The starting design is a nanobody of 121 residues, modelled with all three of its CDR loops resting on a BON domain-containing protein from Armatimonadota. Every structure and binding effect described here comes from computer models, and none has been measured.

Target sequence: MASGDSAQTRMVQRELARRYIDTTMVDVRVMHGIVYVRGLLKHLRTHPEVDLEREADIIRKILRQKPGIREIIWEVGQPH

Starting nanobody: QVQLVESGGGLVQAGGSLRLSCTASGYIFFIFYMAWYRQAPGKERELVAAIQNFGIIDYADSVKGRFTISRDNTKNTVSLQMDSLKPEDTAVYYCNAKDLDFSTLTPSDFWGQGTQVTVSS

Residues are numbered sequentially along each chain, not by an antibody scheme. In CDR1, F30 lies across target M25, V26 and D27, while F32 meets target T24 and M25. In CDR2, N53 hydrogen-bonds to the backbone of target T23, T24 and V26, and F54 nestles among target Q13, L16, T23 and V28. In CDR3, L100 touches target M25 and G39, F102 target R38 and G39, L105 target L40, and P107 target M25.

Each variant is made by mutating the incumbent, the best nanobody so far, and is compared with it.

The interaction between the target and the F32T, N53Y variant is predicted to suffer badly. The model cannot place this binder reliably. Threonine offers less surface than the ring that covered target T24 and M25, and tyrosine replaces a compact amide bonded to the target backbone with something much bulkier. Either change could be responsible.

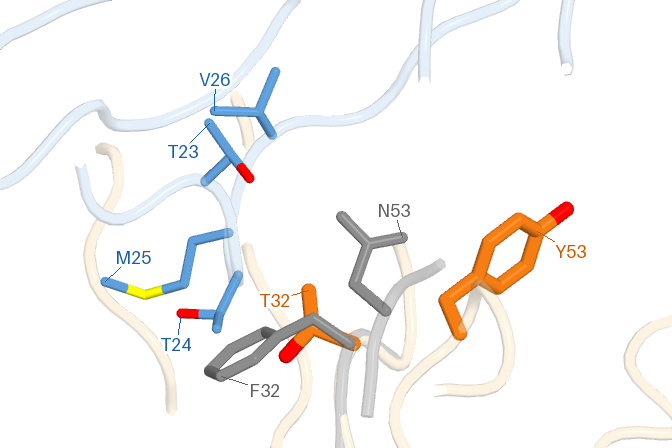
F32T and N53Y, laid onto the earlier pose near target T23 to V26, with old side chains gray, new ones orange and target residues blue. Each close-up shows one of several predicted models, with close polar atoms joined by dashes; the text follows the consensus of the predictions, so the two can differ.

F30N makes the nanobody bind much worse in the prediction. The phenylalanine spanned target M25, V26 and D27, and with asparagine no dependable pose emerges. Because this mutation stands alone, the loss belongs to position 30. A small polar amide presumably cannot replace a broad, nonpolar ring there.

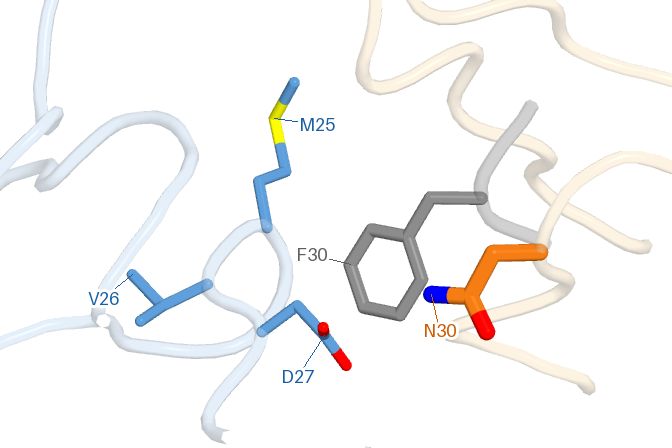
F30N beside target M25, V26 and D27.

The binder bearing F30K and N53Y is expected to stick to the target far less well than the incumbent. Its placement is again uncertain. Lysine might seem a good partner for target D27, but it gives up the flat ring, and the backbone-binding amide at 53 disappears with it. Nothing suggests that the charge compensates.

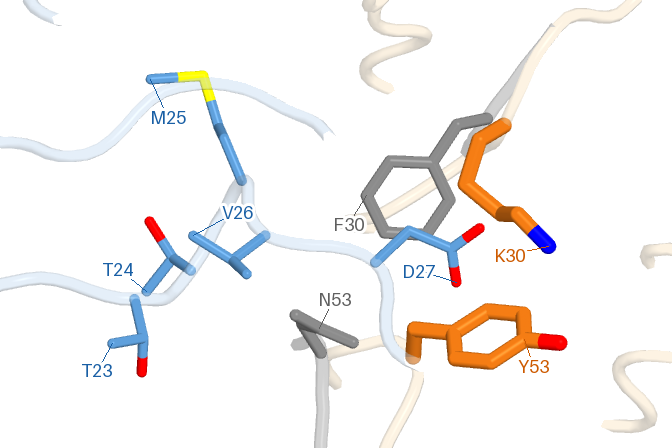
F30K and N53Y, laid onto the earlier pose near target T23 to D27.

For the F102E, L105Q variant, the computed result is a large loss of binding. Before mutation, these CDR3 residues lay against target R38 and G39 and against target L40, respectively; afterward, the complex has no settled arrangement. Glutamate could in principle pair with the arginine, but removing two hydrophobic side chains probably costs more than such a pair could return.

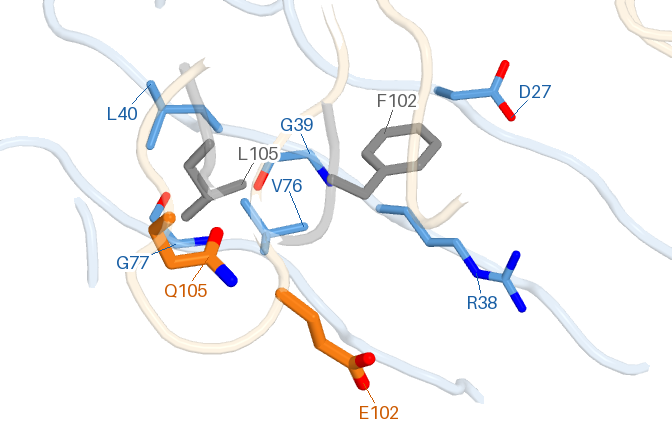
F102E and L105Q near target R38, G39, L40 and G77.

F32L with N53M gives a predicted impairment, and a severe one. No trustworthy pose is found. Leucine keeps position 32 hydrophobic beside target T24 and M25, though without a flat face, and methionine cannot reproduce the hydrogen bonds of asparagine. Nonpolar character alone seems insufficient for this pair of positions.

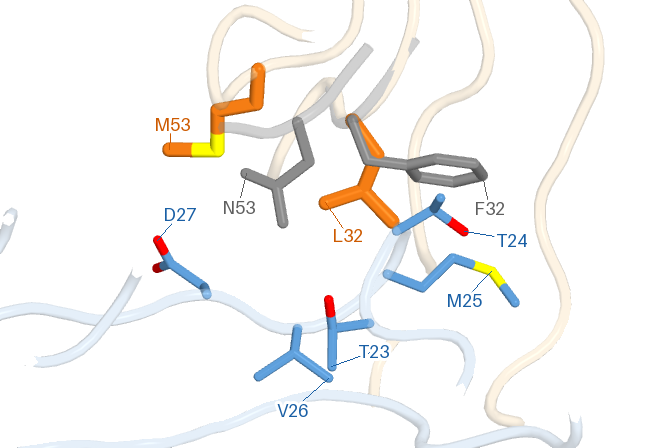
F32L and N53M, laid onto the earlier pose near target T23 to D27.

F32Y together with S103R is predicted to improve binding. The tyrosine rests on target T24 and M25 just as the phenylalanine did, preserving the ring while adding a hydroxyl. Position 103, in CDR3, has no lasting contact with the target as either serine or arginine. The contacts therefore do not explain the gain or show which mutation supplies it. Both are carried forward in the new incumbent.

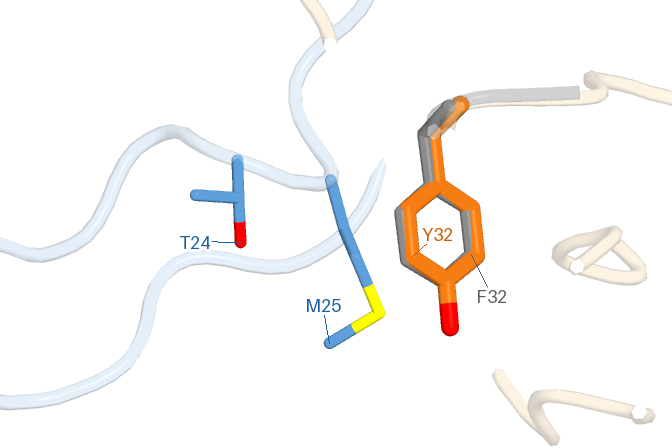
F32Y beside target T24 and M25.

With N53R and F54I, the modelled interaction suffers greatly. Both CDR2 contact residues change at once, and the binder no longer finds a convincing position. Arginine is probably too long to bond to the target backbone as asparagine did, while isoleucine has less bulk to offer target Q13, L16, T23 and V28.

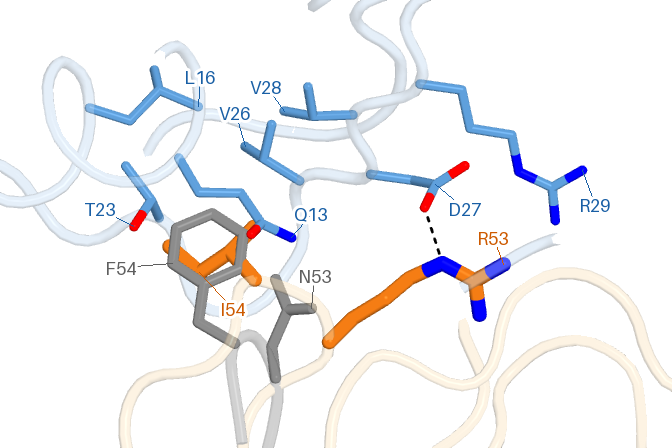
N53R and F54I near target Q13, L16, T23, V26 and V28.

F54R and F102W make the nanobody a much poorer binder by prediction. The arginine only grazes target Q13, L16 and T23, and the contact with target V28 is gone. The tryptophan stays against target R38 but loses G39. A charged group is probably ill suited to the leucine and valine around position 54, although the looser fit at 102 may contribute.

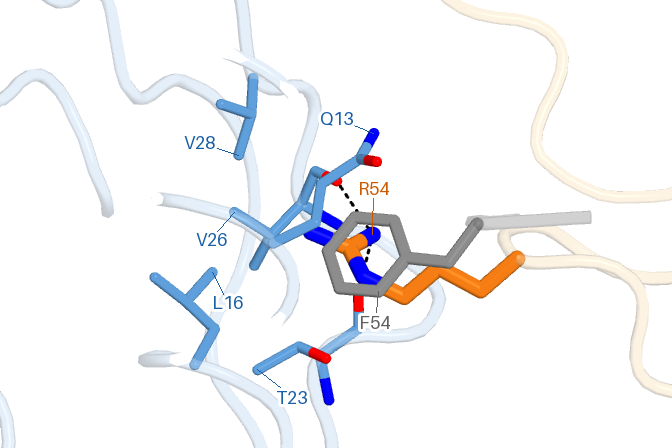
F54R among target Q13, L16, T23, V26 and V28.

The binder bearing D99Q is expected to hold the target better than the incumbent. Neither aspartate nor glutamine at this CDR3 position makes a persistent contact with the target, so the contacts offer no explanation. Removing the negative charge might influence the loop that presents binder L100 and F102, but that is conjecture. D99Q joins the incumbent.

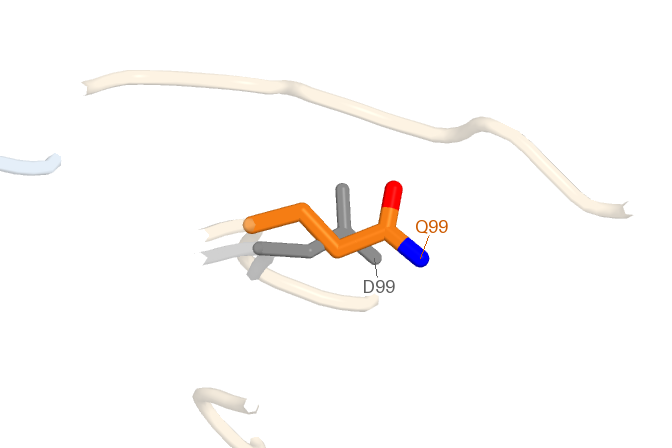
D99Q, with no target residue close enough to be drawn.

For D58N, the computed result is rough parity with the incumbent. This CDR2 position stays clear of the target before and after mutation. Like D99Q, the change turns an acid into a neutral amide, so shedding negative charge does not appear to help everywhere. The incumbent keeps D58.

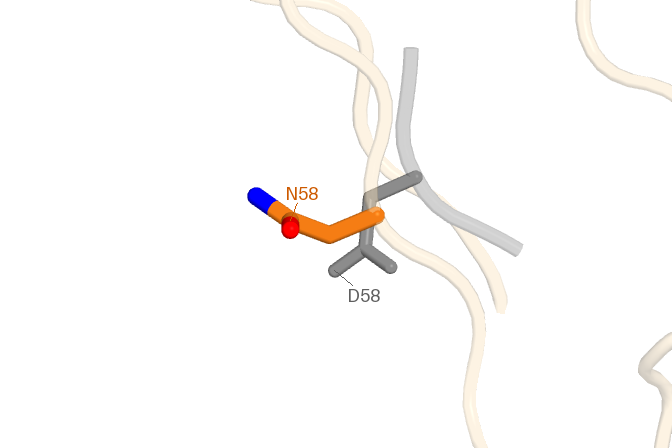
D58N, with no target residue close enough to be drawn.

F54W with L105N gives a predicted impairment. The tryptophan keeps the contacts with target Q13, L16, T23 and V28, and it also reaches V26 and hydrogen-bonds to its backbone. Meanwhile, asparagine at 105 retains target L40 but loses G77, which the leucine touches in the incumbent. The loss at 105 may outweigh the additions at 54, or the larger ring may carry a cost of its own. Extra contacts do not guarantee a better design.

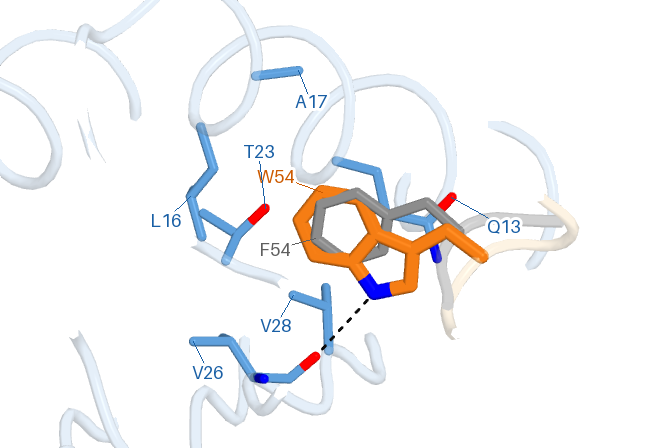
F54W among target Q13, L16, T23, V26 and V28.

L105A is predicted to impair binding sharply. Alanine still touches target L40 but no longer reaches G77. This single mutation shows that the incumbent depends on its side chain at 105, plausibly because a methyl group covers too little of the target surface. The milder loss in the preceding variant could reflect the greater size of asparagine or help from the tryptophan.

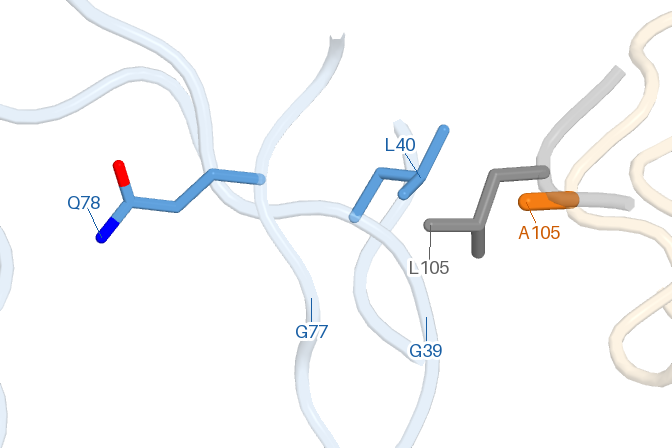
L105A near target G39, L40, G77 and Q78.

The interaction between the target and the F30R, N53S variant is computed to suffer heavily. The model gives no reliable placement. Arginine, like lysine earlier, trades the ring over target M25, V26 and D27 for a flexible, charged chain. Serine can form hydrogen bonds, but it is probably too short to bridge the backbone groups that asparagine reaches.

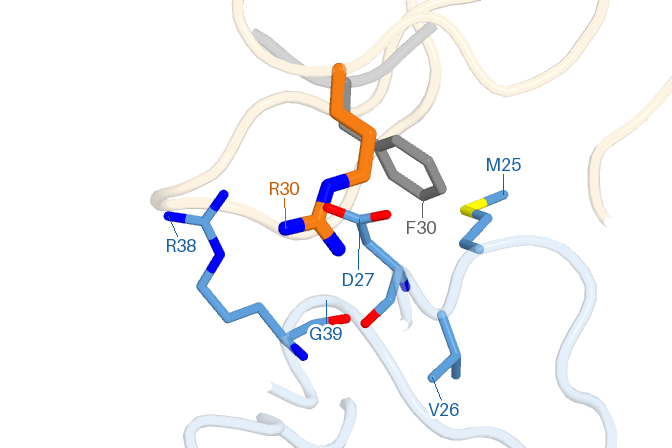
F30R, laid onto the earlier pose near target M25, V26 and D27.

F30L and Y32R make predicted binding far worse. In the incumbent, both CDR1 rings touch target M25, and without them the pose becomes uncertain. Leucine preserves hydrophobicity at 30, but it is not tested apart from the charge introduced at 32, so whether it could serve there remains open.

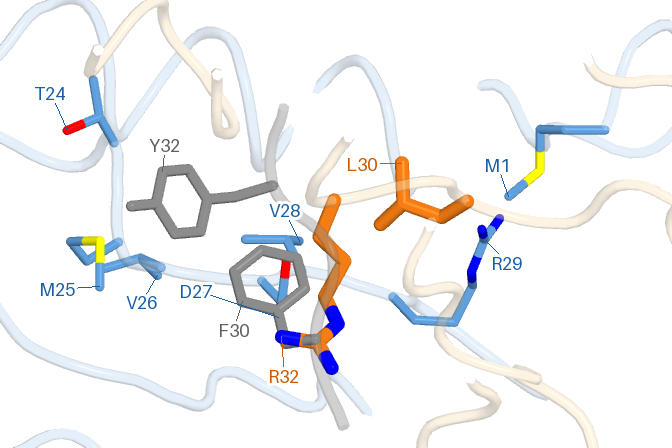
F30L and Y32R near target T24, M25, V26 and D27.

The binder bearing Y32F is expected to stick much less well than the incumbent. Only a hydroxyl is removed from the ring beside target M25, yet the model loses its dependable pose. This is surprising, since the starting design has phenylalanine here, and the contacts include no tyrosine hydrogen bond that would explain it. The result supports tyrosine specifically in a binder that also carries Q99 and R103.

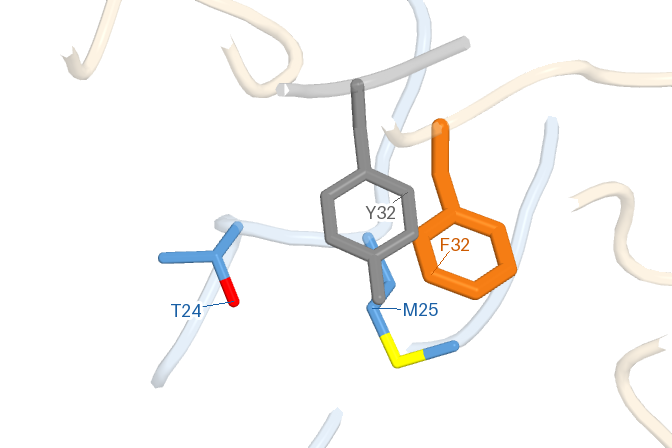
Y32F beside target T24 and M25.

For the F54Q, L105I variant, the computed result is a steep loss, with no well-defined complex. Glutamine puts a polar group where the ring met target L16 and V28. Isoleucine matches leucine in size but branches closer to the backbone, which could alter its fit against target L40 and G77. The two effects cannot be separated.

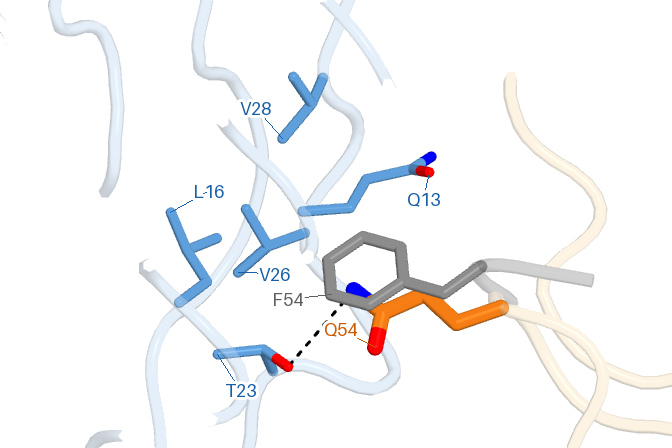
F54Q among target Q13, L16, T23, V26 and V28.

F102Y with L105G gives a major predicted impairment. In the incumbent, F102 lies against target D27, R38 and G39, and L105 against target L40 and G77; the variant cannot be placed with any assurance. Given the alanine result, removing the side chain at 105 may be enough to account for this, so little can be concluded about tyrosine at 102.

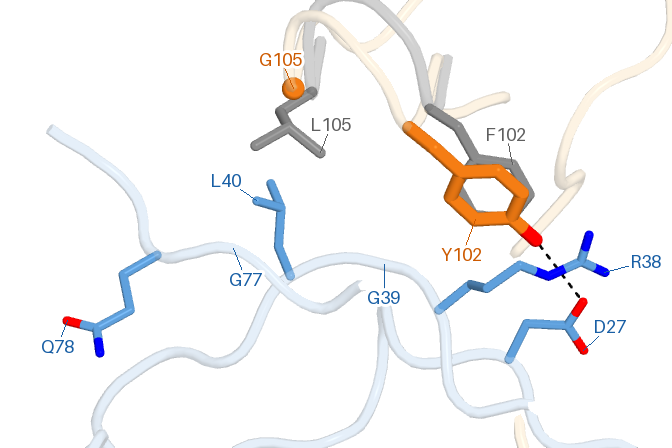
F102Y and L105G near target D27, R38, G39, L40 and G77.

F29S together with T106K is predicted to improve binding. Neither position, in CDR1 and CDR3 respectively, touches the target consistently before or after, and binder L105 actually loses its contact with target G77. The contacts do not account for the gain. Each mutation adjoins a sensitive position, 30 or 105, so an indirect effect on the loops is possible, but neither can be credited alone. Both are kept.

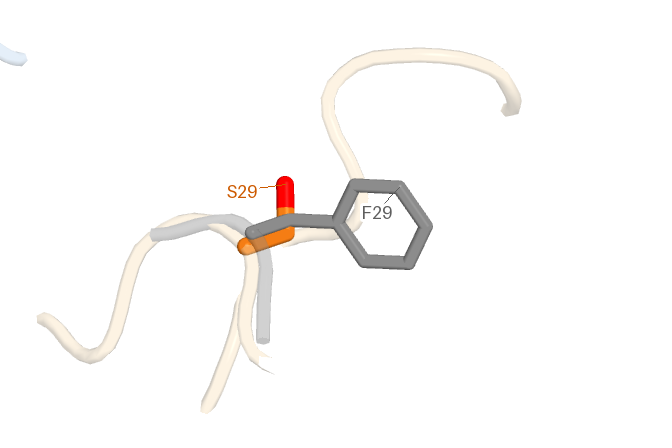
F29S, with no target residue close enough to be drawn.

This variant is the best design overall. It carries F29S, F32Y, D99Q, S103R and T106K, and it is predicted to bind far better than the starting nanobody, with a confidently modelled interface.

Final nanobody: QVQLVESGGGLVQAGGSLRLSCTASGYISFIYYMAWYRQAPGKERELVAAIQNFGIIDYADSVKGRFTISRDNTKNTVSLQMDSLKPEDTAVYYCNAKQLDFRTLKPSDFWGQGTQVTVSS

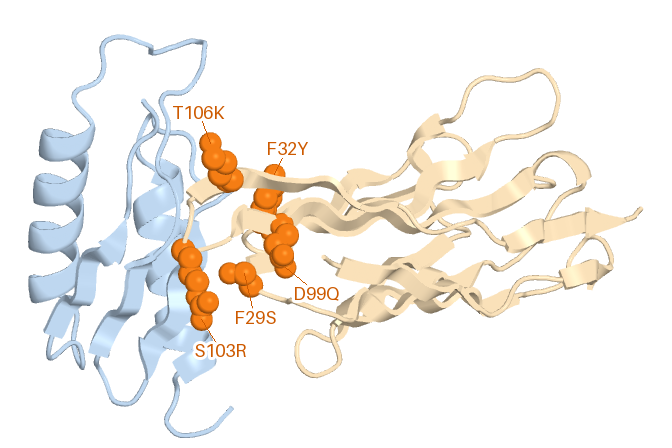
The whole final complex, with the target pale blue, the binder pale orange and side chains that differ from the start as orange spheres.

The predictions favor a binder that covers the target's T23 to V28 loop and strand with aromatic rings around a small polar anchor. Binder F30 spans target M25, V26 and D27, and Y32 covers target T24 and M25; single mutations support both choices. Binder N53 supplies hydrogen bonds to the target backbone, and F54 supplies a ring for the patch around target L16 and V28. Every variant that changes either is predicted to bind worse, though always with a second mutation present.

In CDR3, the predictions favor hydrophobic side chains. L100, which is never varied, meets target M25, G39 and L40, and F102 meets target D27, R38 and G39. Leucine is also worth keeping at 105, where alanine is costly, even though it is not among the main contacts of the final model.

The changes to avoid are shrinking these side chains or replacing the rings with polar or charged groups, even where target D27 or R38 seems to invite a salt bridge. The predicted gains come with that core preserved, tyrosine at 32, and polar or positively charged residues at neighboring positions that make no steady contact with the target.